A binder at this site on the MIP18 family-like domain-containing protein faces a mixed surface, where a helix and neighbouring strands present acidic side chains, hydrophobic patches and exposed backbone. Any polar group it covers gives up water and needs a new partner.

Target sequence: MVTKEEVLEALKAVSDPEIGYDVVNLGLVYDIQINGNRVYIKMTMTAPTCPVTPWILSEAQRVVEELPGVEACDIELVWDPPWNPKMMSDEAKQALNIDY

Starting nanobody (VHH): QVQLQESGGGLVQPGGSLRLSCAASGFTISGGVMSWVRQAPGEGREWVSYIRSFIDETYYADSVKGRFTIARDNVKNTLYLLMDSLKSDDTAVYYCARAIAIDGPEPGPLIYLVWGQGTQVTVSS

Here is the predicted structure of the unmutated complex.
């Protein structure tokens, strides 16, 4: 049975190519629910106008579905609560020189 | 290598029925959102129905409620659209698609990731 930690680790392979940091460190992963071999993820984006959103979501779905014990991954794009830079990890904020 | 292939379209008289099939390869349809979208001649694409696999919920456009049924067969990895009581307004190319749901009232907008090539449905007397 897959764990939330394994899902999060897989998602670190998925980066926002315009920012250069992964979706986990950017604070874009809001929720992970696991039901046996099925995974549900709530994700957001830094802005609603991001042209790479379909690619990021497709990559996130792919890396999770490639995990052992995962048959299916359902990702939902959410906008509530709105993302803000405080949601980033301390490492990412420091590396990107972004106001806390 | 992710692919969707529709079939089952054709010419049918008003009031008739058809079953569309969408064979998926490269992923398992029991995950994510699967959708049917249609495009009438000279028009934009119109969402028809989608199924959310994680919660096993189905949704329909008002224009097709009570007449169309979306279904899936996880063993065959195939999505279906069962169309009854067909009208001339249903004439279109029907596409199968893999999608991502966007939070909000359902049914709602989707982000489409993968499209099939489409199958023609023509309802004509």
């Amino acid at each position: 049975m897959v764990t939330k930690e394994e899902v999060l680790e897989a998602l670190k392979a998925v980066s926002d190519p315009e920012i250069g940091y992964d979706v986990v460190n950017l604070g874009l992963v809001y929720d992970i629910q696991i039901n046996g071999n099925r995974v549900y993820i709530k994700m957001t984006m830094t802005a609603p106008t991001c042209p790479v959103t379909p690619w990021i979501l497709s990559e996130a779905q792919r890396v999770v579905e490639e995990l052992p014990g995962v048959e299916a991954c359902d990702i939902e794009l959410v906008w509530d609560p709105p993302w803000n830079p405080k949601m980033m990890s301390d490492e990412a904020k420091q590396a990107l020189n972004i106001d806390y | 290598q992710v692919q969707l292939q529709e079939s089952g379209g054709g010419l049918v008289q008003p009031g008739g029925s058809l079953r569309l099939s969408c064979a998926a390869s490269g992923f398992t349809i029991s995950g994510g959102v699967m959708s049917w979208v249609r495009q009438a001649p000279g028009e934009g694409r119109e969402w028809v129905s989608y199924i959310r696999s994680f919660i096993d919920e189905t949704y329909y456009a008002d224009s097709v409620k009570g007449r169309f049924t979306i279904a899936r067969d996880n063993v065959k990895n195939t999505l279906y659209l069962l169309m009854d009581s067909l009208k001339s307004d249903d004439t279109a190319v029907y596409y199968c698609a893999r999608a991502i749901a966007i939070d909000g009232p359902e049914p709602g907008p989707l982000i489409y990731l993968v499209w099939g090539q489409g199958t023609q449905v023509t309802v004509s007397s």

Every structure and outcome here was computed by modelling the complex, and none was measured. Numbering is sequential along each chain, not by an antibody scheme. Substitutions were always in the binder, made on the best design so far and judged against it.

## Round 1: A101K/D103E

In CDR3, A101 and D103 both made backbone hydrogen bonds to target L77, while D103 touched V78 and lay near the like charge of E76. Predicted affinity improved, and both substitutions were carried forward. K101 packed against target E76, and E103 reached the backbone of W79 and D80. Binder S30 and G32 also gained hydrogen bonds to target E71 and C73. Better charge matching probably helped, though neither substitution was tested alone.

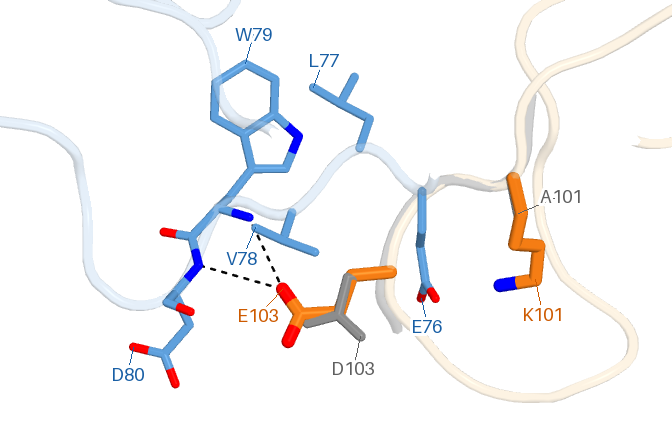
A101K/D103E beside target E76 to D80, with old side chains gray, new ones orange and target residues blue. Dashes in these pictures mark polar contacts in a single prediction; the text follows the consensus of the predictions, so the two can differ.

## Round 2: T28I

T28 in CDR1 hydrogen-bonded to the backbone of target E71. Modelled binding stayed about level, and T28 was kept. Isoleucine only grazed target E65 and E71, suggesting that the hydrogen bond was worth little.

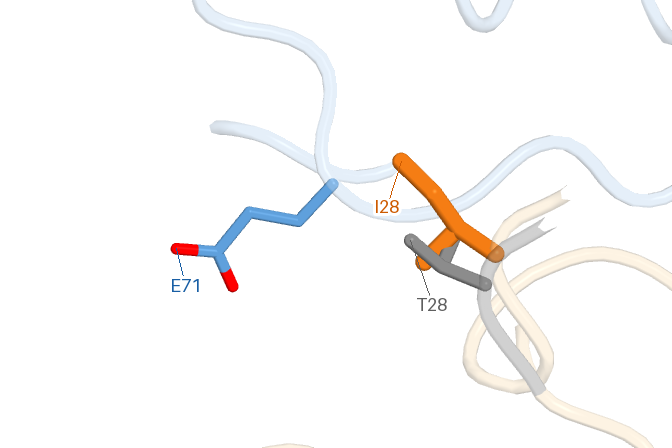
T28I beside target E71.

## Round 3: D56S

D56 in CDR2 made glancing contact with target R38. The computed outcome was essentially no change in engagement, so D56 stayed. Serine found no lasting partner, as might be expected at the rim of the interface.

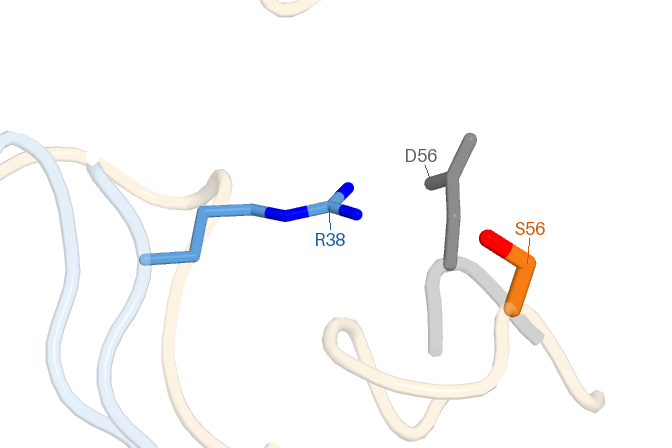
D56S beside target R38.

## Round 4: R98G/E103D

In CDR3, R98 hydrogen-bonded to target Q61 and formed a salt bridge with E65, while E103 engaged L77 to D80. The variant's predicted hold was far looser, and it was dropped. No reliable pose emerged. Losing arginine's helix contacts, shortening the acid's reach, or both could have been responsible.

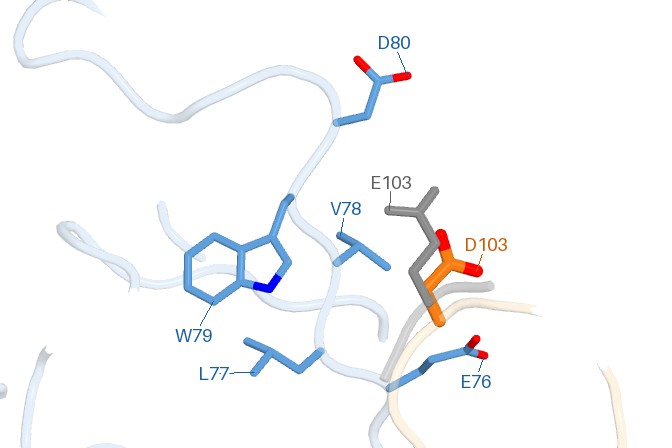
E103D beside target E76 to D80.

## Round 5: K101P

K101 lay against target E76 and paired with the backbone of L77. The interface was predicted to bind far worse, so lysine remained. The binder could not be placed with confidence. Proline removes the positive charge and restricts the backbone, which may suit this strand-like stretch poorly.

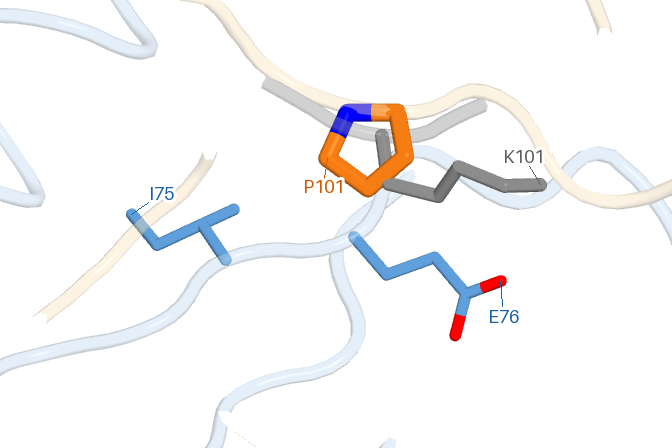
K101P beside target I75 and E76.

## Round 6: G31L/I111Y

G31 in CDR1 skimmed target E65, A72 and C73, and I111 in CDR3 rested on P54. Predicted affinity diminished, and the pair was discarded. There was no trustworthy pose to explain the loss, although either larger side chain might have crowded the interface.

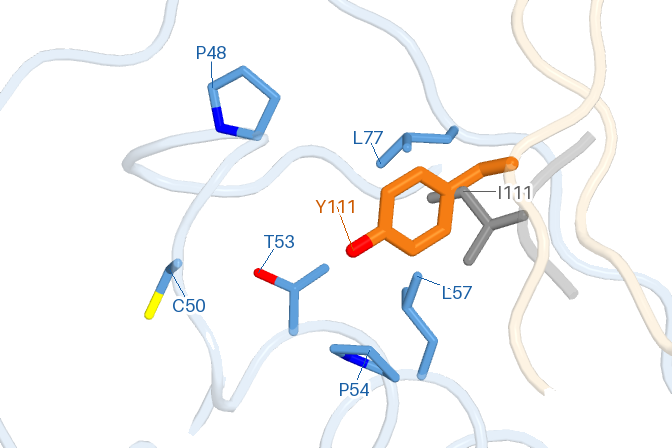
I111Y with target residues including P54, L57 and L77.

## Round 7: I55F

I55 in CDR2 had no stable contact with the target. Modelled binding went up, and F55 was adopted. Its ring packed against target Y40, so the gain probably came from reaching an aromatic surface that the shorter isoleucine had missed.

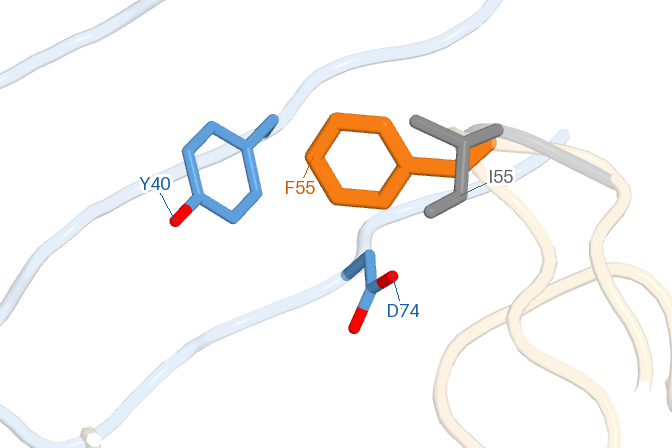
I55F beside target Y40 and D74.

## Round 8: I102V/L113F

In CDR3, I102 lightly touched target E76, L77 and W79, while L113 sat on P54 and S58 of the helix. The computed outcome was improved engagement, and both were kept. V102 remained marginal, but F113 added target W55 to leucine's contacts. That broader packing plausibly outweighed binder R98 losing contact with target Q61, though valine's share cannot be separated.

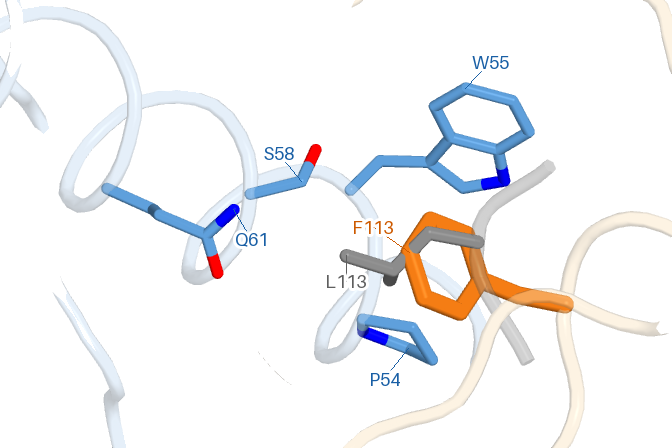
L113F beside target P54, W55, S58 and Q61.

## Round 9: T28I/M34L

In CDR1, T28 now just brushed target E65, and M34 had no regular target contact. The predicted hold was looser, and neither substitution was kept. I28 grazed target E71, and L34 made no steady contact. Binder E103 gained a hydrogen bond to target D80 but also approached its charge. These contacts do not clearly explain the loss.

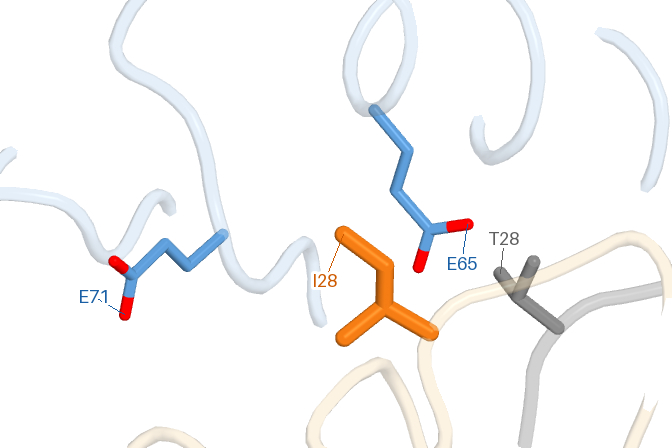
T28I beside target E65 and E71.

## Round 10: G32S/K101R

G32 in CDR1 paired with the backbone of target C73, and K101 contacted E76 and L77. The interface was predicted to bind far worse, and the variant was set aside. R101 formed a salt bridge with target E76, but S32 lost the C73 bond and binder S30 lost its bond to E71. Loosening CDR1 may have cost more than the salt bridge returned, although neither change was isolated.

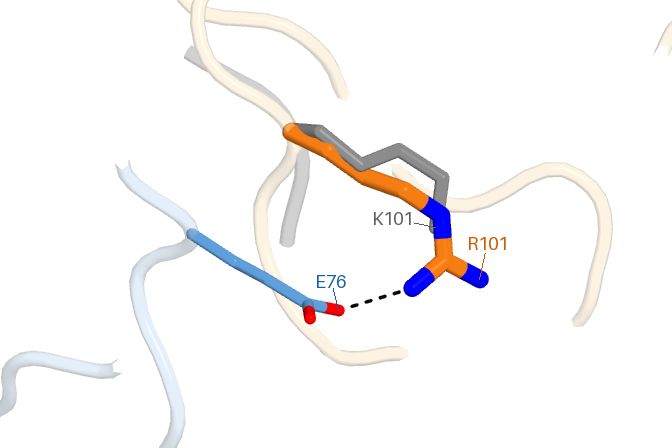
K101R beside target E76.

## Round 11: F55I/K101A/F113L

This round restored three starting residues where F55 touched target Y40, K101 touched E76, and F113 covered P54, W55 and S58. Predicted affinity fell sharply, so the reversions were rejected. Packing on target Y40, E76 and W55 disappeared while the L77 backbone bond survived, suggesting that these side chains together added much to the backbone pairing.

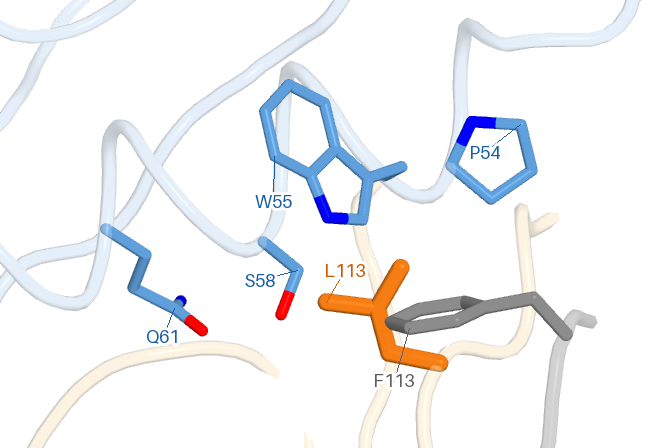
F113L beside target P54, W55, S58 and Q61.

## Round 12: K101A/V102I/F113V

K101 packed against target E76, V102 skimmed the region around L77, and F113 lay on the helix. Modelled binding went down, and nothing was carried forward. I102 gained packing on target L77, but A101 lost E76 and V113 retained only S58. Binder S30 and G32 also lost their hydrogen bonds. The smaller side chains at 101 and 113 were plausible causes.

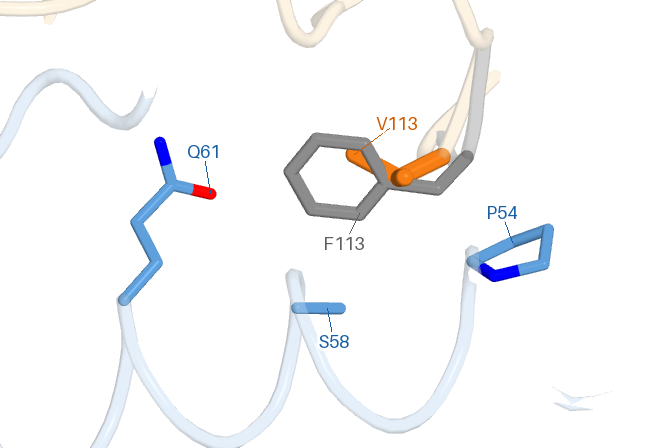
F113V beside target P54, S58 and Q61, with the old binder laid onto the new pose.

## Round 13: G32D/I100L

G32 bonded to the backbone of target C73, while I100 in CDR3 packed against P54 and L57. The computed outcome was a large loss of engagement, and the pair was dropped. The pose was uncertain. An acid near target E65 could have been repelled, or leucine's different branching could have fitted the helix poorly.

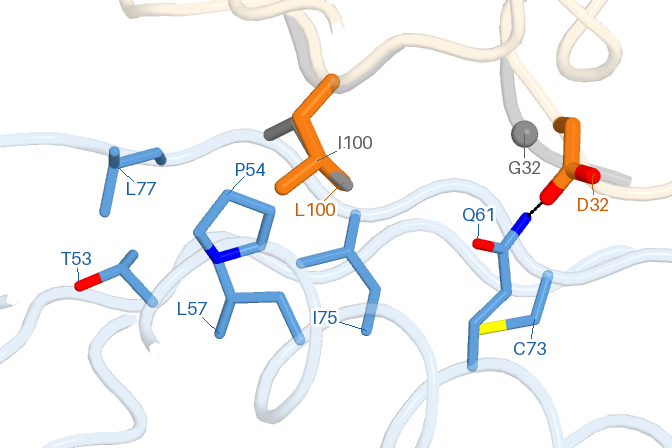
G32D/I100L with target residues including P54, L57, C73 and I75.

## Round 14: G32Y/M34L

G32 offered only its backbone bond to target C73, and M34 had no steady partner on the target. The predicted hold was neither clearly firmer nor looser, so the best design so far stood. Y32 packed on target A72 and C73 and hydrogen-bonded to E65 and the C73 backbone. Those gains may have been offset by M34L, or by the loss of binder R52's salt bridge to target D74.

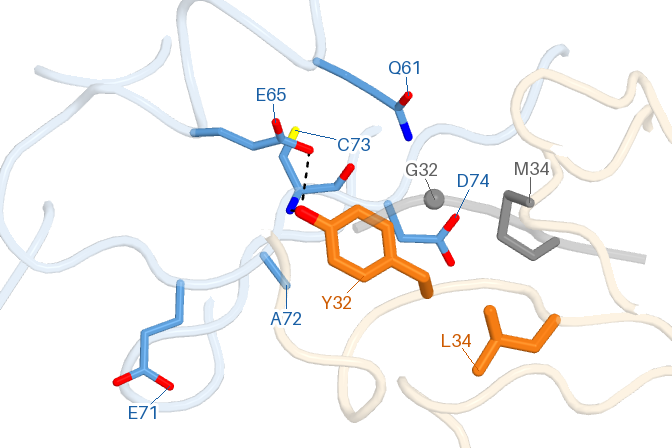
G32Y/M34L with target residues including E65, A72, C73 and D74.

## Round 15: T28I/G32Y

T28 lightly touched target E65, and G32 paired with C73. The interface was predicted to bind about the same, and the pair was not adopted. Y32 repeated its contacts, and I28 packed on target E71. Binder S30 again lost target E71 and R52 lost D74, so new interactions seem to have been traded for old ones.

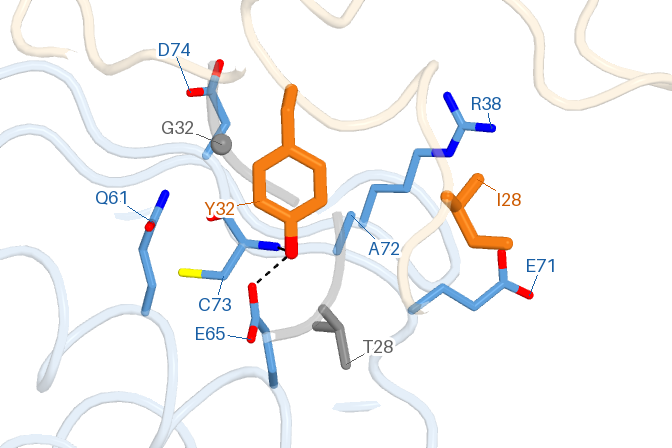
T28I/G32Y beside target E65 and E71 to D74.

## Round 16: T28I/G32Y/E106G

T28 grazed target E65, G32 bonded to C73, and E106 in CDR3 sat near the like charge of E76. Predicted affinity improved, and all three were carried forward. I28 packed on target E71 and A72, Y32 made the same contacts as before, and G106 had no lasting contact. Only E106G distinguished this variant from the previous one, which points to relief of charge repulsion, though added loop flexibility could also have contributed.

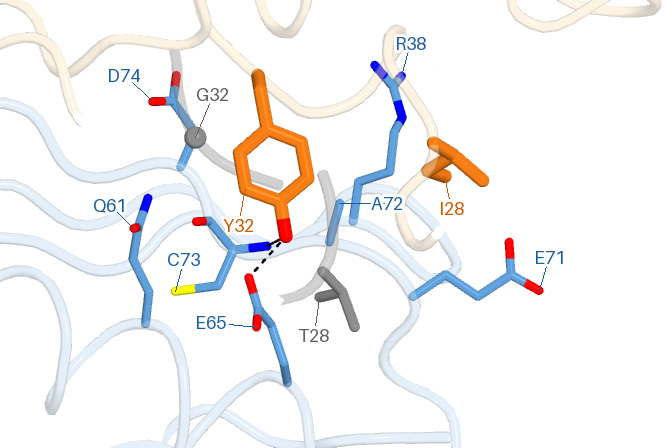
T28I/G32Y beside target E65 and E71 to D74.

## Round 17: S53W/F55M/K101Y

In CDR2, S53 brushed target R38 and F55 packed on Y40, while K101 in CDR3 lay against E76. Modelled binding went down, and the variant was discarded. W53 packed on target R38 and D74, but binder F54 lost N35, R38 and V39, and M55 barely reached Y40. Y101 kept lysine's contacts without its charge. Disturbed CDR2 packing or the missing charge could explain the result.

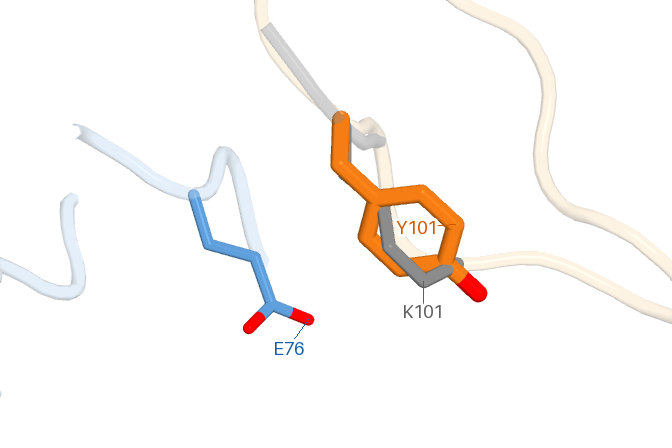
K101Y beside target E76.

## Round 18: K101P

K101 still contacted target E76 and the L77 backbone. The interface was predicted to bind far worse, and lysine was retained. P101 kept the L77 bond, presumably through its carbonyl, since proline has no amide hydrogen. It lost target E76, however, and binder I28 came away from E71 and A72. Alanine had also lacked the E76 contact, but proline's rigidity may additionally have shifted the binder.

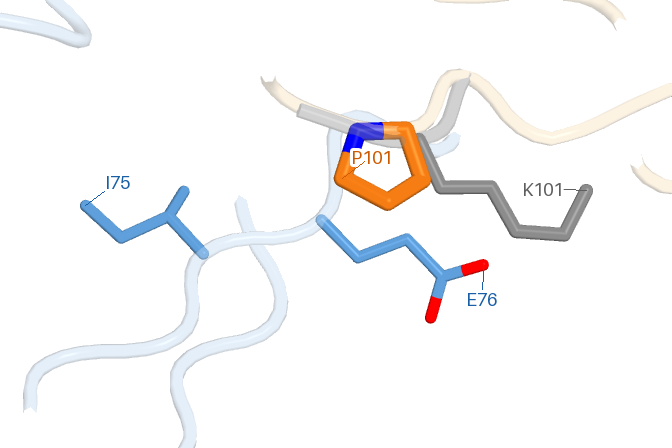
K101P beside target I75 and E76.

## The resulting design

The best design overall came from round 16 and carried T28I/G32Y/I55F/A101K/I102V/D103E/E106G/L113F. It was predicted to bind far better than the start, with a confidently modelled interface.

Final sequence: QVQLQESGGGLVQPGGSLRLSCAASGFIISGYVMSWVRQAPGEGREWVSYIRSFFDETYYADSVKGRFTIARDNVKNTLYLLMDSLKSDDTAVYYCARAIKVEGPGPGPLIYFVWGQGTQVTVSS

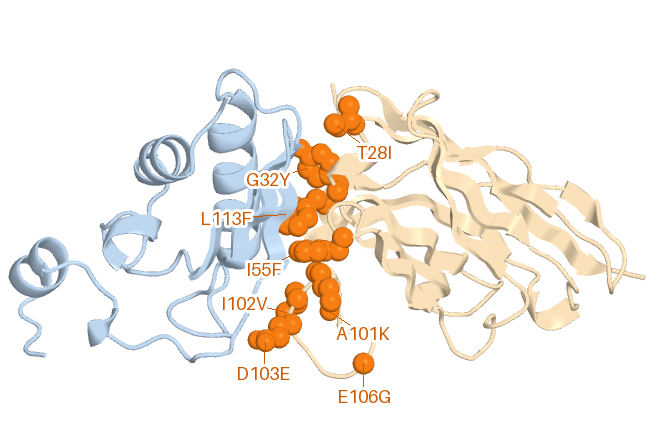
The whole final complex, with the target pale blue, the binder pale orange and side chains that differ from the start as orange spheres.

## What the target wants

The predictions favored a CDR3 that paired its backbone with target L77 through positions 101 and 103, with lysine at 101 against E76 and glutamate at 103 reaching the W79 and D80 backbone. Hydrophobic packing flanked this pairing: binder F54 and F55 lay around target Y40, while I100 and F113 covered the helix and R98 bonded to Q61. Of these side chains, only F55 was shown to help when introduced alone. In CDR1, position 32 engaged the target C73 backbone as either glycine or tyrosine, and position 28 accepted threonine or isoleucine.

The predictions argued most clearly against proline at 101, and also against an acid at 106 near target E76. Serine or aspartate at 32, glycine at 98, smaller residues at 113 and extra bulk at 31, 53 or 111 all appeared in variants with weaker predicted binding, but only alongside other substitutions, so those warnings are less certain.